# Nanobody replacements against a Sphingomonadales STAS domain-containing protein

The target is a STAS domain-containing protein from Sphingomonadales.

Target sequence: MADRLLVAPSTLTVRTVFTFANQILADIADSPSLELDLTECEELDLAALQVISAARSHAFDVGKTLTLSQPAQGALRSVLDRAGFTSDLSPADVDFWFHGEYPQ

Starting nanobody, numbered sequentially along the chain: QVQLVESGGGLVQAGGSLRLSCAASGFTISTLASGWYRQAPGKEREFVAAIQSPDGSTYYADSVKGRFTISRDNAKNTVYLQMNSLKPEDTAVYYCAVVGVSSSRRGSLKVYWGQGTQVTVSS

Predicted complex (target, then binder):
């Protein structure tokens, strides 16, 4: 499936996003595809979402694939809802965040 | 093209104050978050403070809460670290970091680190 897997820390917030973004950039540079595993994240903030969104656009710009290992759930789903990311989802957004099925 | 230029470090007596500046030289990046890290000799680099761009929320390491203040001047594209009540334990090289987005065709996600500025607090 993906050539590279990156596991996010349990705390993915402004405290940790600088290091996480570096890891994403390095892995995208070295691989045609990158999978992000956010399943162990217990705490995320808006900075984390913005970095993941920027990484999604970055991969697209350089002709590479970025995916999530699982559809958004738990802490990730909660912060997506609170930050308004789920208020007007395009089909592409549903594919990226929810693997094609947005639970209501 | 984007470079982070840190300034304001130096030697100061315990109890003193310093203000670090981190100016971004490049006008193609929208900052998502800015932060300061530090590294003392023989120790790992540690988080000091960060500020999120959208709402200006700030975060501090426990060891500096109440003494350090991070702030951002959006017009000057500069982040500051005001350090008051300095202790010898604050002696370290301080690094500025920025994560943001650009309209670059080589990828929109950008992460930059400064080269560091030395802060030395004498007893």

Every structure and binding effect here is a computational prediction, not a measurement.

## CDR3 and the target's helices

Predicted binding with Val101Tyr, Leu109Val and Val111Asn, all in CDR3, worsens sharply. Originally, Val101 grazes target Ala54, Leu109 nestles among target Leu25, Ala54, Ala55 and His58, and Val111 covers target Ala21, Asn22 and Leu25. The mutant cannot be placed reliably. Shrinking one hydrophobic contact and making another polar may be responsible.

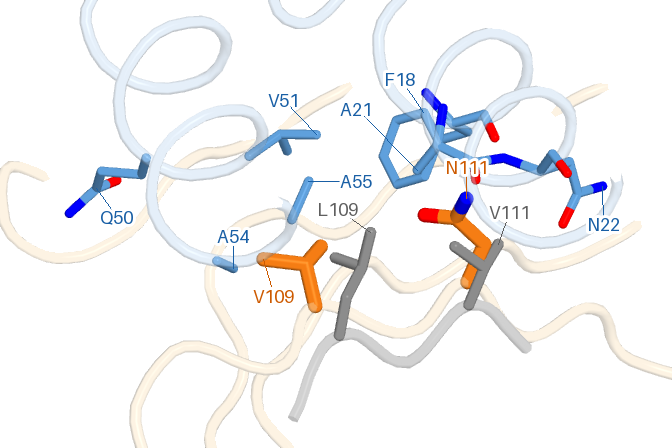
Leu109Val and Val111Asn overlaid on the earlier pose near target Ala21, Asn22 and Ala54, with old side chains gray, new ones orange and target residues blue. Here and below, any dashes link polar atoms that lie close in one sampled model; some don't hold up in repeat predictions, and the text doesn't count them.

In a word, the forecast for Ala97Lys, Ser104Asp and Leu109Tyr in CDR3 is worse, and by a lot. No dependable pose emerges. Lysine puts a long, charged chain where alanine meets target Phe18, aspartate brings like charge toward target Asp61, and tyrosine may overfill the leucine's niche. Any could contribute.

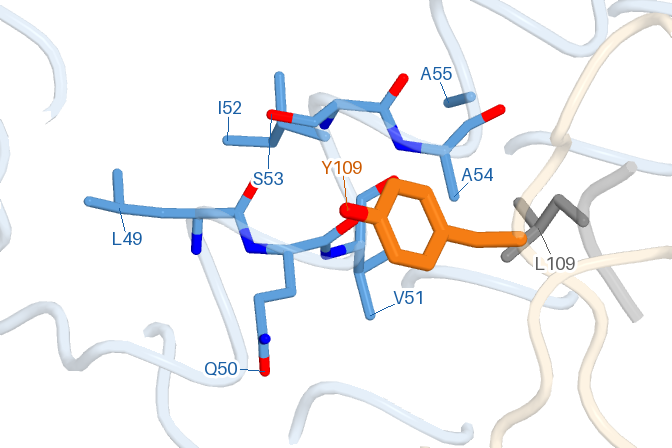
Leu109Tyr overlaid on the earlier pose near target Val51, Ala54 and Ala55.

If the binder takes on Arg105Gly in CDR3, its predicted engagement is preserved. The arginine only brushes target Asp61 and glycine makes no lasting contact, so this side chain seems dispensable. The starting design stays.

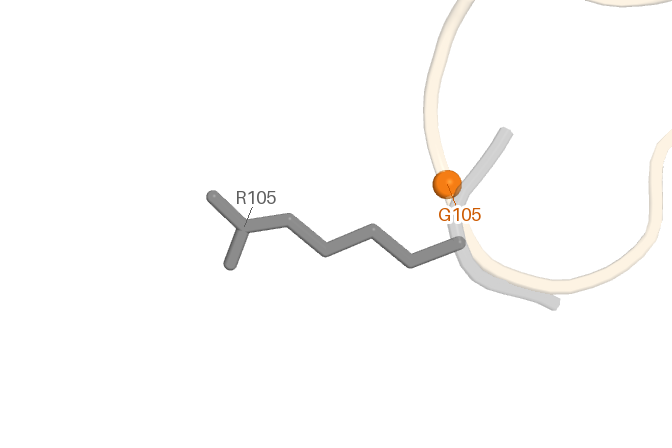
Arg105Gly, with no target residue close enough to draw.

## CDR1 and CDR3

The mutant with Leu32Met and Ser34Asp in CDR1 and Ser104Met in CDR3 is a worse predicted binder than the best design so far. Met32 keeps leucine's contacts with target Gln50 and Val51, position 34 still skims target Phe18, and position 104 drifts off target Asp61. Binder Gln52 and Ser108 lose hydrogen bonds to the target backbone. Perhaps a charge beside the phenyl ring unsettles the fit.

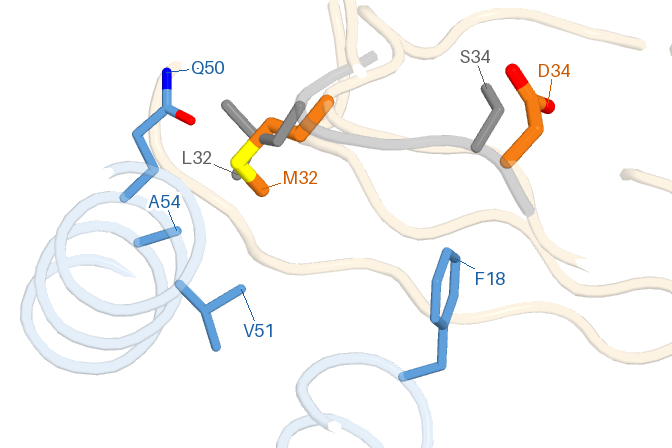
Leu32Met and Ser34Asp with target Phe18, Gln50 and Val51.

Modelled binding with Leu109Arg alone worsens drastically. The CDR3 leucine fills a largely hydrophobic niche and hydrogen-bonds through its backbone to target His58. With arginine the pose shifts, and the residue ends up against target Arg4 and Leu6, forming a salt bridge with target Asp27. The original niche apparently cannot accommodate a long, charged side chain.

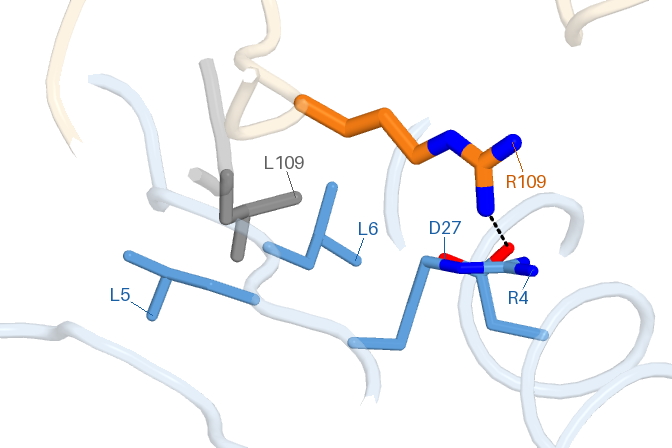
Leu109Arg near target Arg4, Leu6 and Asp27, with the old binder overlaid on the new pose.

I'd sum up the prediction for Ser34Val in CDR1 with Arg106Phe and Gly107Arg in CDR3 as much worse. The old residues touch the target lightly, Ser34 at Phe18 and the other two around His58 and Val62. The mutant has no trustworthy placement, possibly because the loop needs glycine's flexibility.

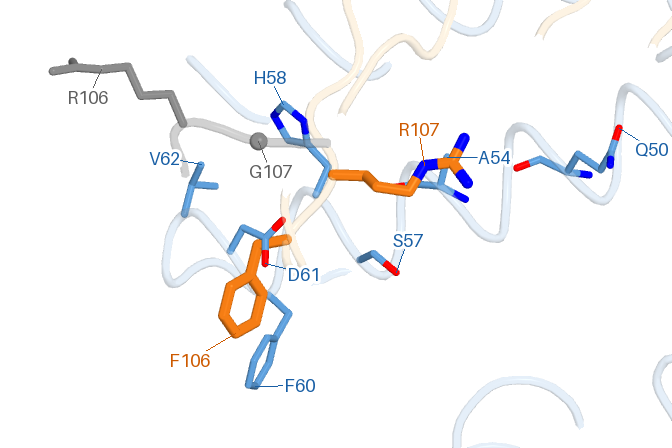
Gly107Arg and Arg106Phe overlaid on the earlier pose near target His58, Asp61 and Val62.

With Val99Met in CDR3, engagement will likely be severely impaired. Both side chains contact target Phe18 and Val51, but binder Leu32 now loses target Val51, and binder Gln52 loses its packing against target Ala47. I infer that the longer methionine props the surfaces apart.

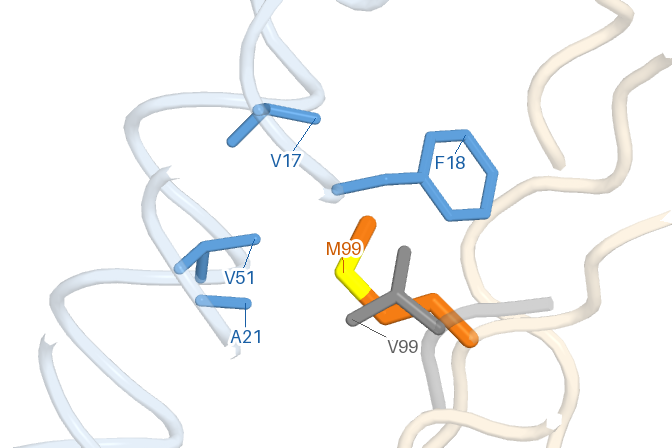
Val99Met with target Val17, Phe18, Ala21 and Val51.

The CDR3 mutant Val98Ile, Arg105Tyr and Gly107Leu is predicted to bind far worse than the best design so far. Position 98 still just reaches target Phe18, Tyr105 leaves target Asp61, and Leu107 grazes target Ser57 and Asp61 instead of His58, Asp61 and Val62. Binder Arg106 gains a salt bridge to target Asp61, but binder Gln52 and Ser108 lose hydrogen bonds. An added ion pair does not guarantee a better fit.

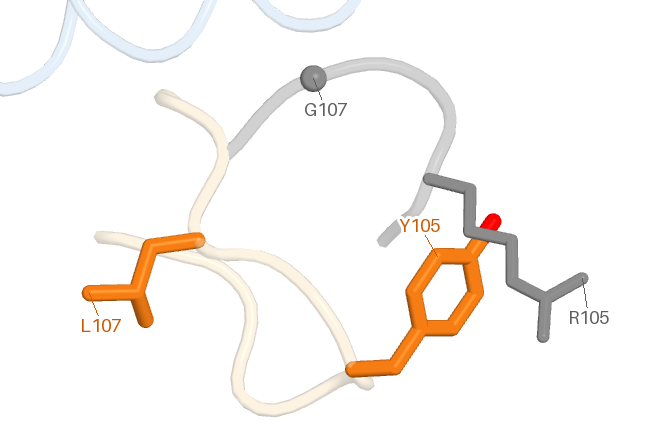
Gly107Leu and Arg105Tyr, with the old binder overlaid on the new pose and no target residue close enough to draw.

## CDR2 and the patch around target Asp61

Predicted binding with Gln52Tyr in CDR2 improves. Glutamine lies against target Val14 and Ala47 and hydrogen-bonds to the latter's backbone. Tyrosine keeps the Ala47 packing and bonds to target Gln50 instead. Elsewhere, binder Arg106 gains a backbone hydrogen bond to target Ser57, while binder Leu32 and Val99 lose target Val51. The broad ring plausibly suits this small, nonpolar surface. Tyr52 is carried forward.

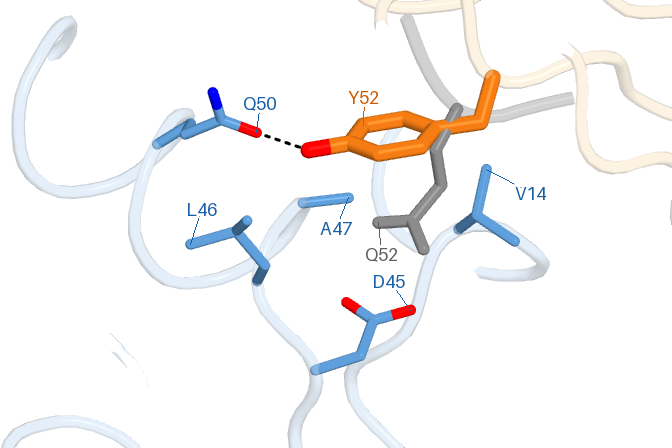
Gln52Tyr with target Val14, Leu46, Ala47 and Gln50.

My one-word summary of the prediction for Tyr52Glu, with Gly100Val and Ser108Arg in CDR3, is worse. Glu52 gives up the ring's contacts and sits near target Asp45, where repulsion is likely. Position 100 has no stable contact either way. Arg108 turns serine's hydrogen bond with target Asp61 into a salt bridge, but that does not rescue the combination.

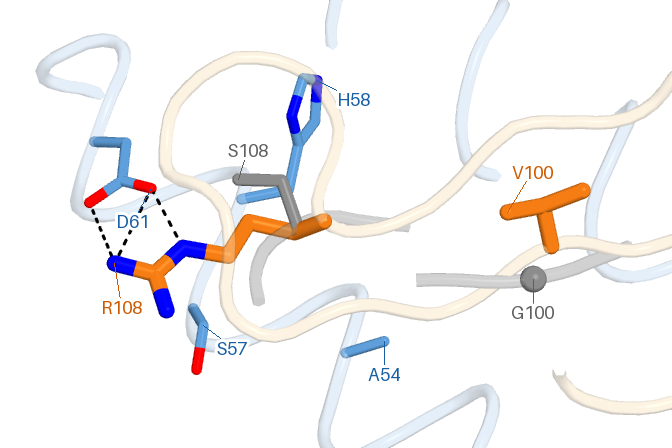
Ser108Arg and Gly100Val with target Ser57, His58 and Asp61.

If the binder takes on Ala50Gly in CDR2 with Ser108Arg and Val111Leu in CDR3, engagement will likely be enhanced. Gly50 gives up target Phe18 and just reaches target Val14. Arg108 again pairs with target Asp61, and Leu111 trades target Ala21 and Leu25 for Phe18 while keeping Asn22. Binder Tyr52 adds target Leu46 but loses its hydrogen bond, suggesting that its value lies in packing. The credit cannot be divided, and all three replacements join the best design so far.

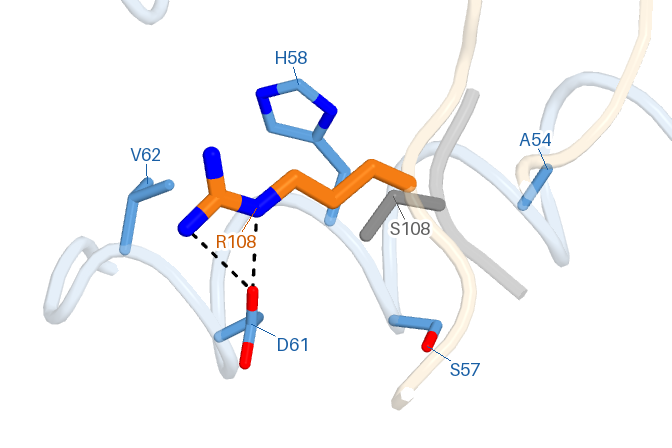
Ser108Arg with target Ser57, His58 and Asp61.

The mutant with Gly35Asp in CDR1 and Val101Leu and Gly107Ile in CDR3 is expected to bind much worse than the best design so far. Beforehand, Gly35 borders target Phe18, Val101 brushes target Ala54, and Gly107 hydrogen-bonds through its backbone to target Ser57. Afterwards the pose is unreliable. Either glycine may occupy a spot too tight for these side chains.

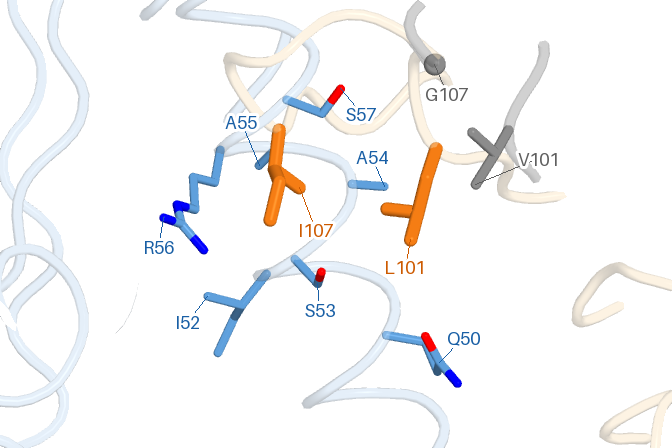
Gly107Ile and Val101Leu overlaid on the earlier pose near target Ala54 and Ser57.

Computed binding with Arg106Tyr, Gly107Ser and Arg108Lys in CDR3 worsens. Ser107 keeps the backbone bond to target Ser57, and Lys108 keeps the salt bridge to target Asp61. However, position 106 loses target Phe60 and position 108 loses its packing against target His58. The arginines may supply useful contact surface as well as charge.

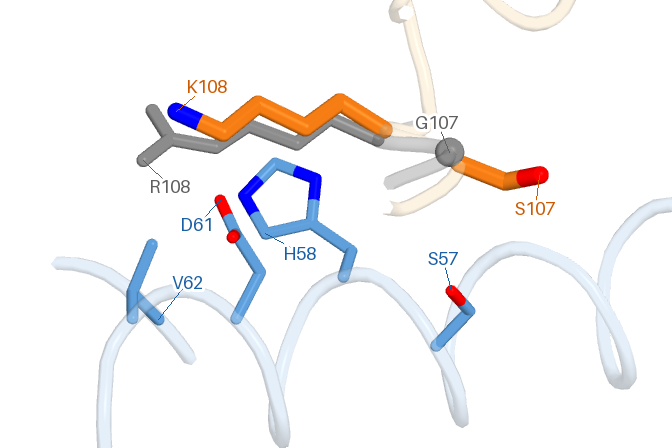
Arg108Lys and Gly107Ser with target Ser57, His58 and Asp61.

## Around target Phe18 and Ala47

The computed verdict on Ala33Lys and Gly35Ser in CDR1 with Tyr52Gln in CDR2 is far worse. Ala33 and Gly35 flank target Phe18, and Tyr52 covers target Leu46 and Ala47, but the mutant finds no convincing pose. The starting design docks with Gln52, so I suspect crowding at Phe18.

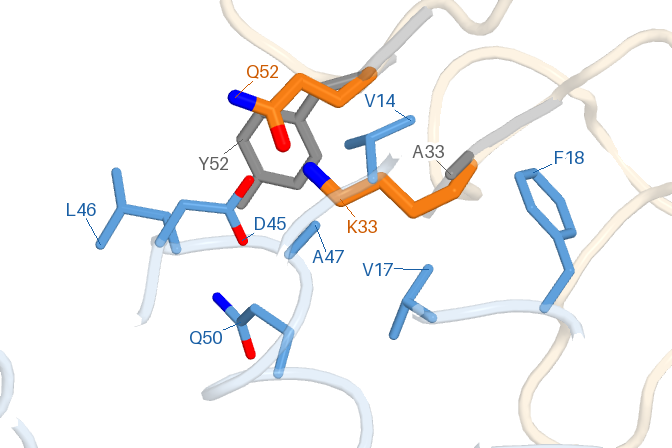
Tyr52Gln and Ala33Lys overlaid on the earlier pose near target Phe18, Leu46 and Ala47.

With Tyr52Thr, Arg106Gly and Leu111Asp, expected engagement is badly impaired, and the binder's position becomes uncertain. Threonine removes the CDR2 ring, glycine removes the CDR3 side chain lying along target Phe60 and Asp61, and aspartate puts charge where leucine meets target Phe18. Several contacts are probably compromised together.

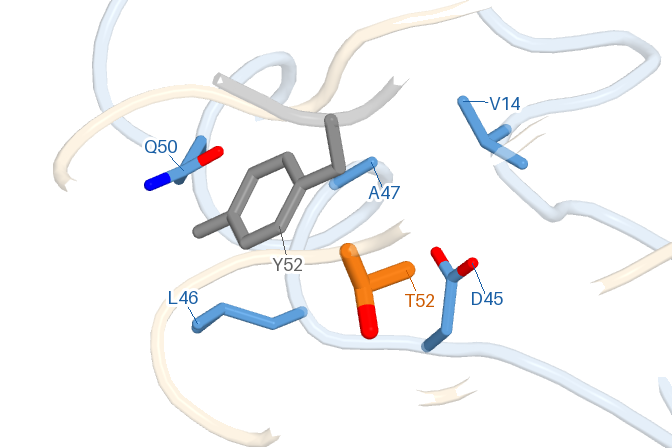
Tyr52Thr with target Val14, Leu46 and Ala47.

The CDR3 mutant Val99Ile, Ser102Asp and Arg106Gly is a worse predicted binder than the best design so far. Ile99 adds target Val17 and Ala21 to valine's contacts, and position 102 remains without a steady partner. Gly106 loses target Phe60, and binder Gly107 loses its bond to target Ser57. Either extra bulk at 99 or the missing arginine could explain the drop.

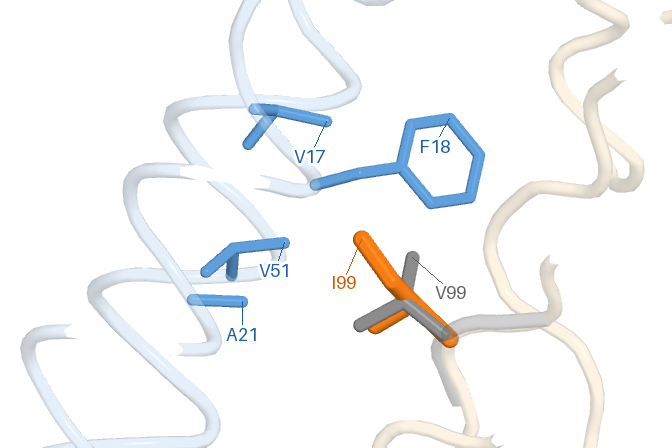
Val99Ile with target Val17, Phe18, Ala21 and Val51.

Predicted binding with Ile51Val in CDR2 holds. Both side chains make only glancing contact with target Val14, so the lost methyl group seems unimportant. Ile51 stays.

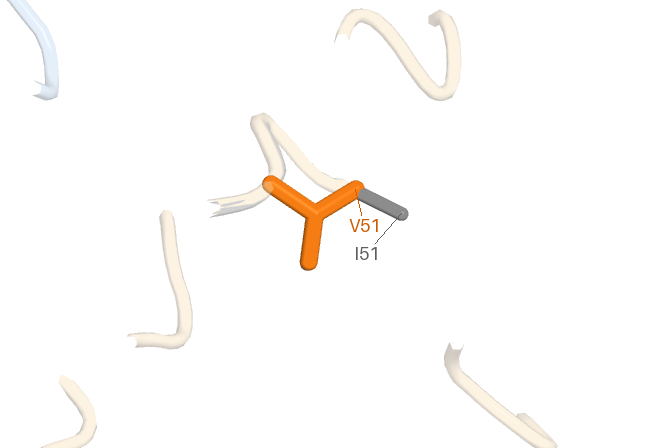
Ile51Val, with no target residue close enough to draw.

## What this target wants

The best design overall carries Ala50Gly, Gln52Tyr, Ser108Arg and Val111Leu. It has a confidently modelled interface and is predicted to bind far better than the start.

Final sequence: QVQLVESGGGLVQAGGSLRLSCAASGFTISTLASGWYRQAPGKEREFVAGIYSPDGSTYYADSVKGRFTISRDNAKNTVYLQMNSLKPEDTAVYYCAVVGVSSSRRGRLKLYWGQGTQVTVSS

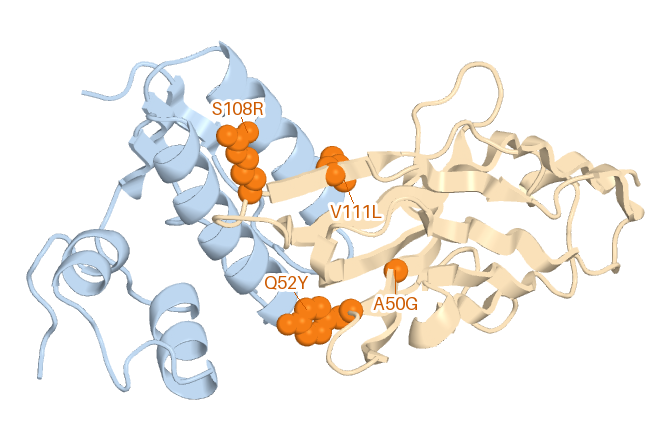
The final complex, with the target pale blue, the binder pale orange and side chains that differ from the start as orange spheres.

The predictions favor a close, nonpolar fit around target Phe18: small residues at binder positions 33, 35 and 97, valine at 99, leucine at 111 and framework Tyr37. Binder Leu109 fills the niche formed by target Leu25, Ala54, Ala55 and His58, and binder Leu32 covers target Gln50 and Val51.

At one edge, they favor tyrosine at binder position 52, over target Leu46 and Ala47, with binder Phe47 and Tyr59 meeting target Arg15 nearby. At the other, they favor binder Arg106 and Arg108 along target His58, Phe60 and Asp61, with Gly107 between them. Binder positions 51 and 105 tolerate the smaller residues tried.

The clearest things to avoid are arginine at binder position 109 and methionine at 99, each tested alone. Combined mutants also argue, less directly, against charge beside target Phe18, acid near target Asp45 and bulk at binder position 107.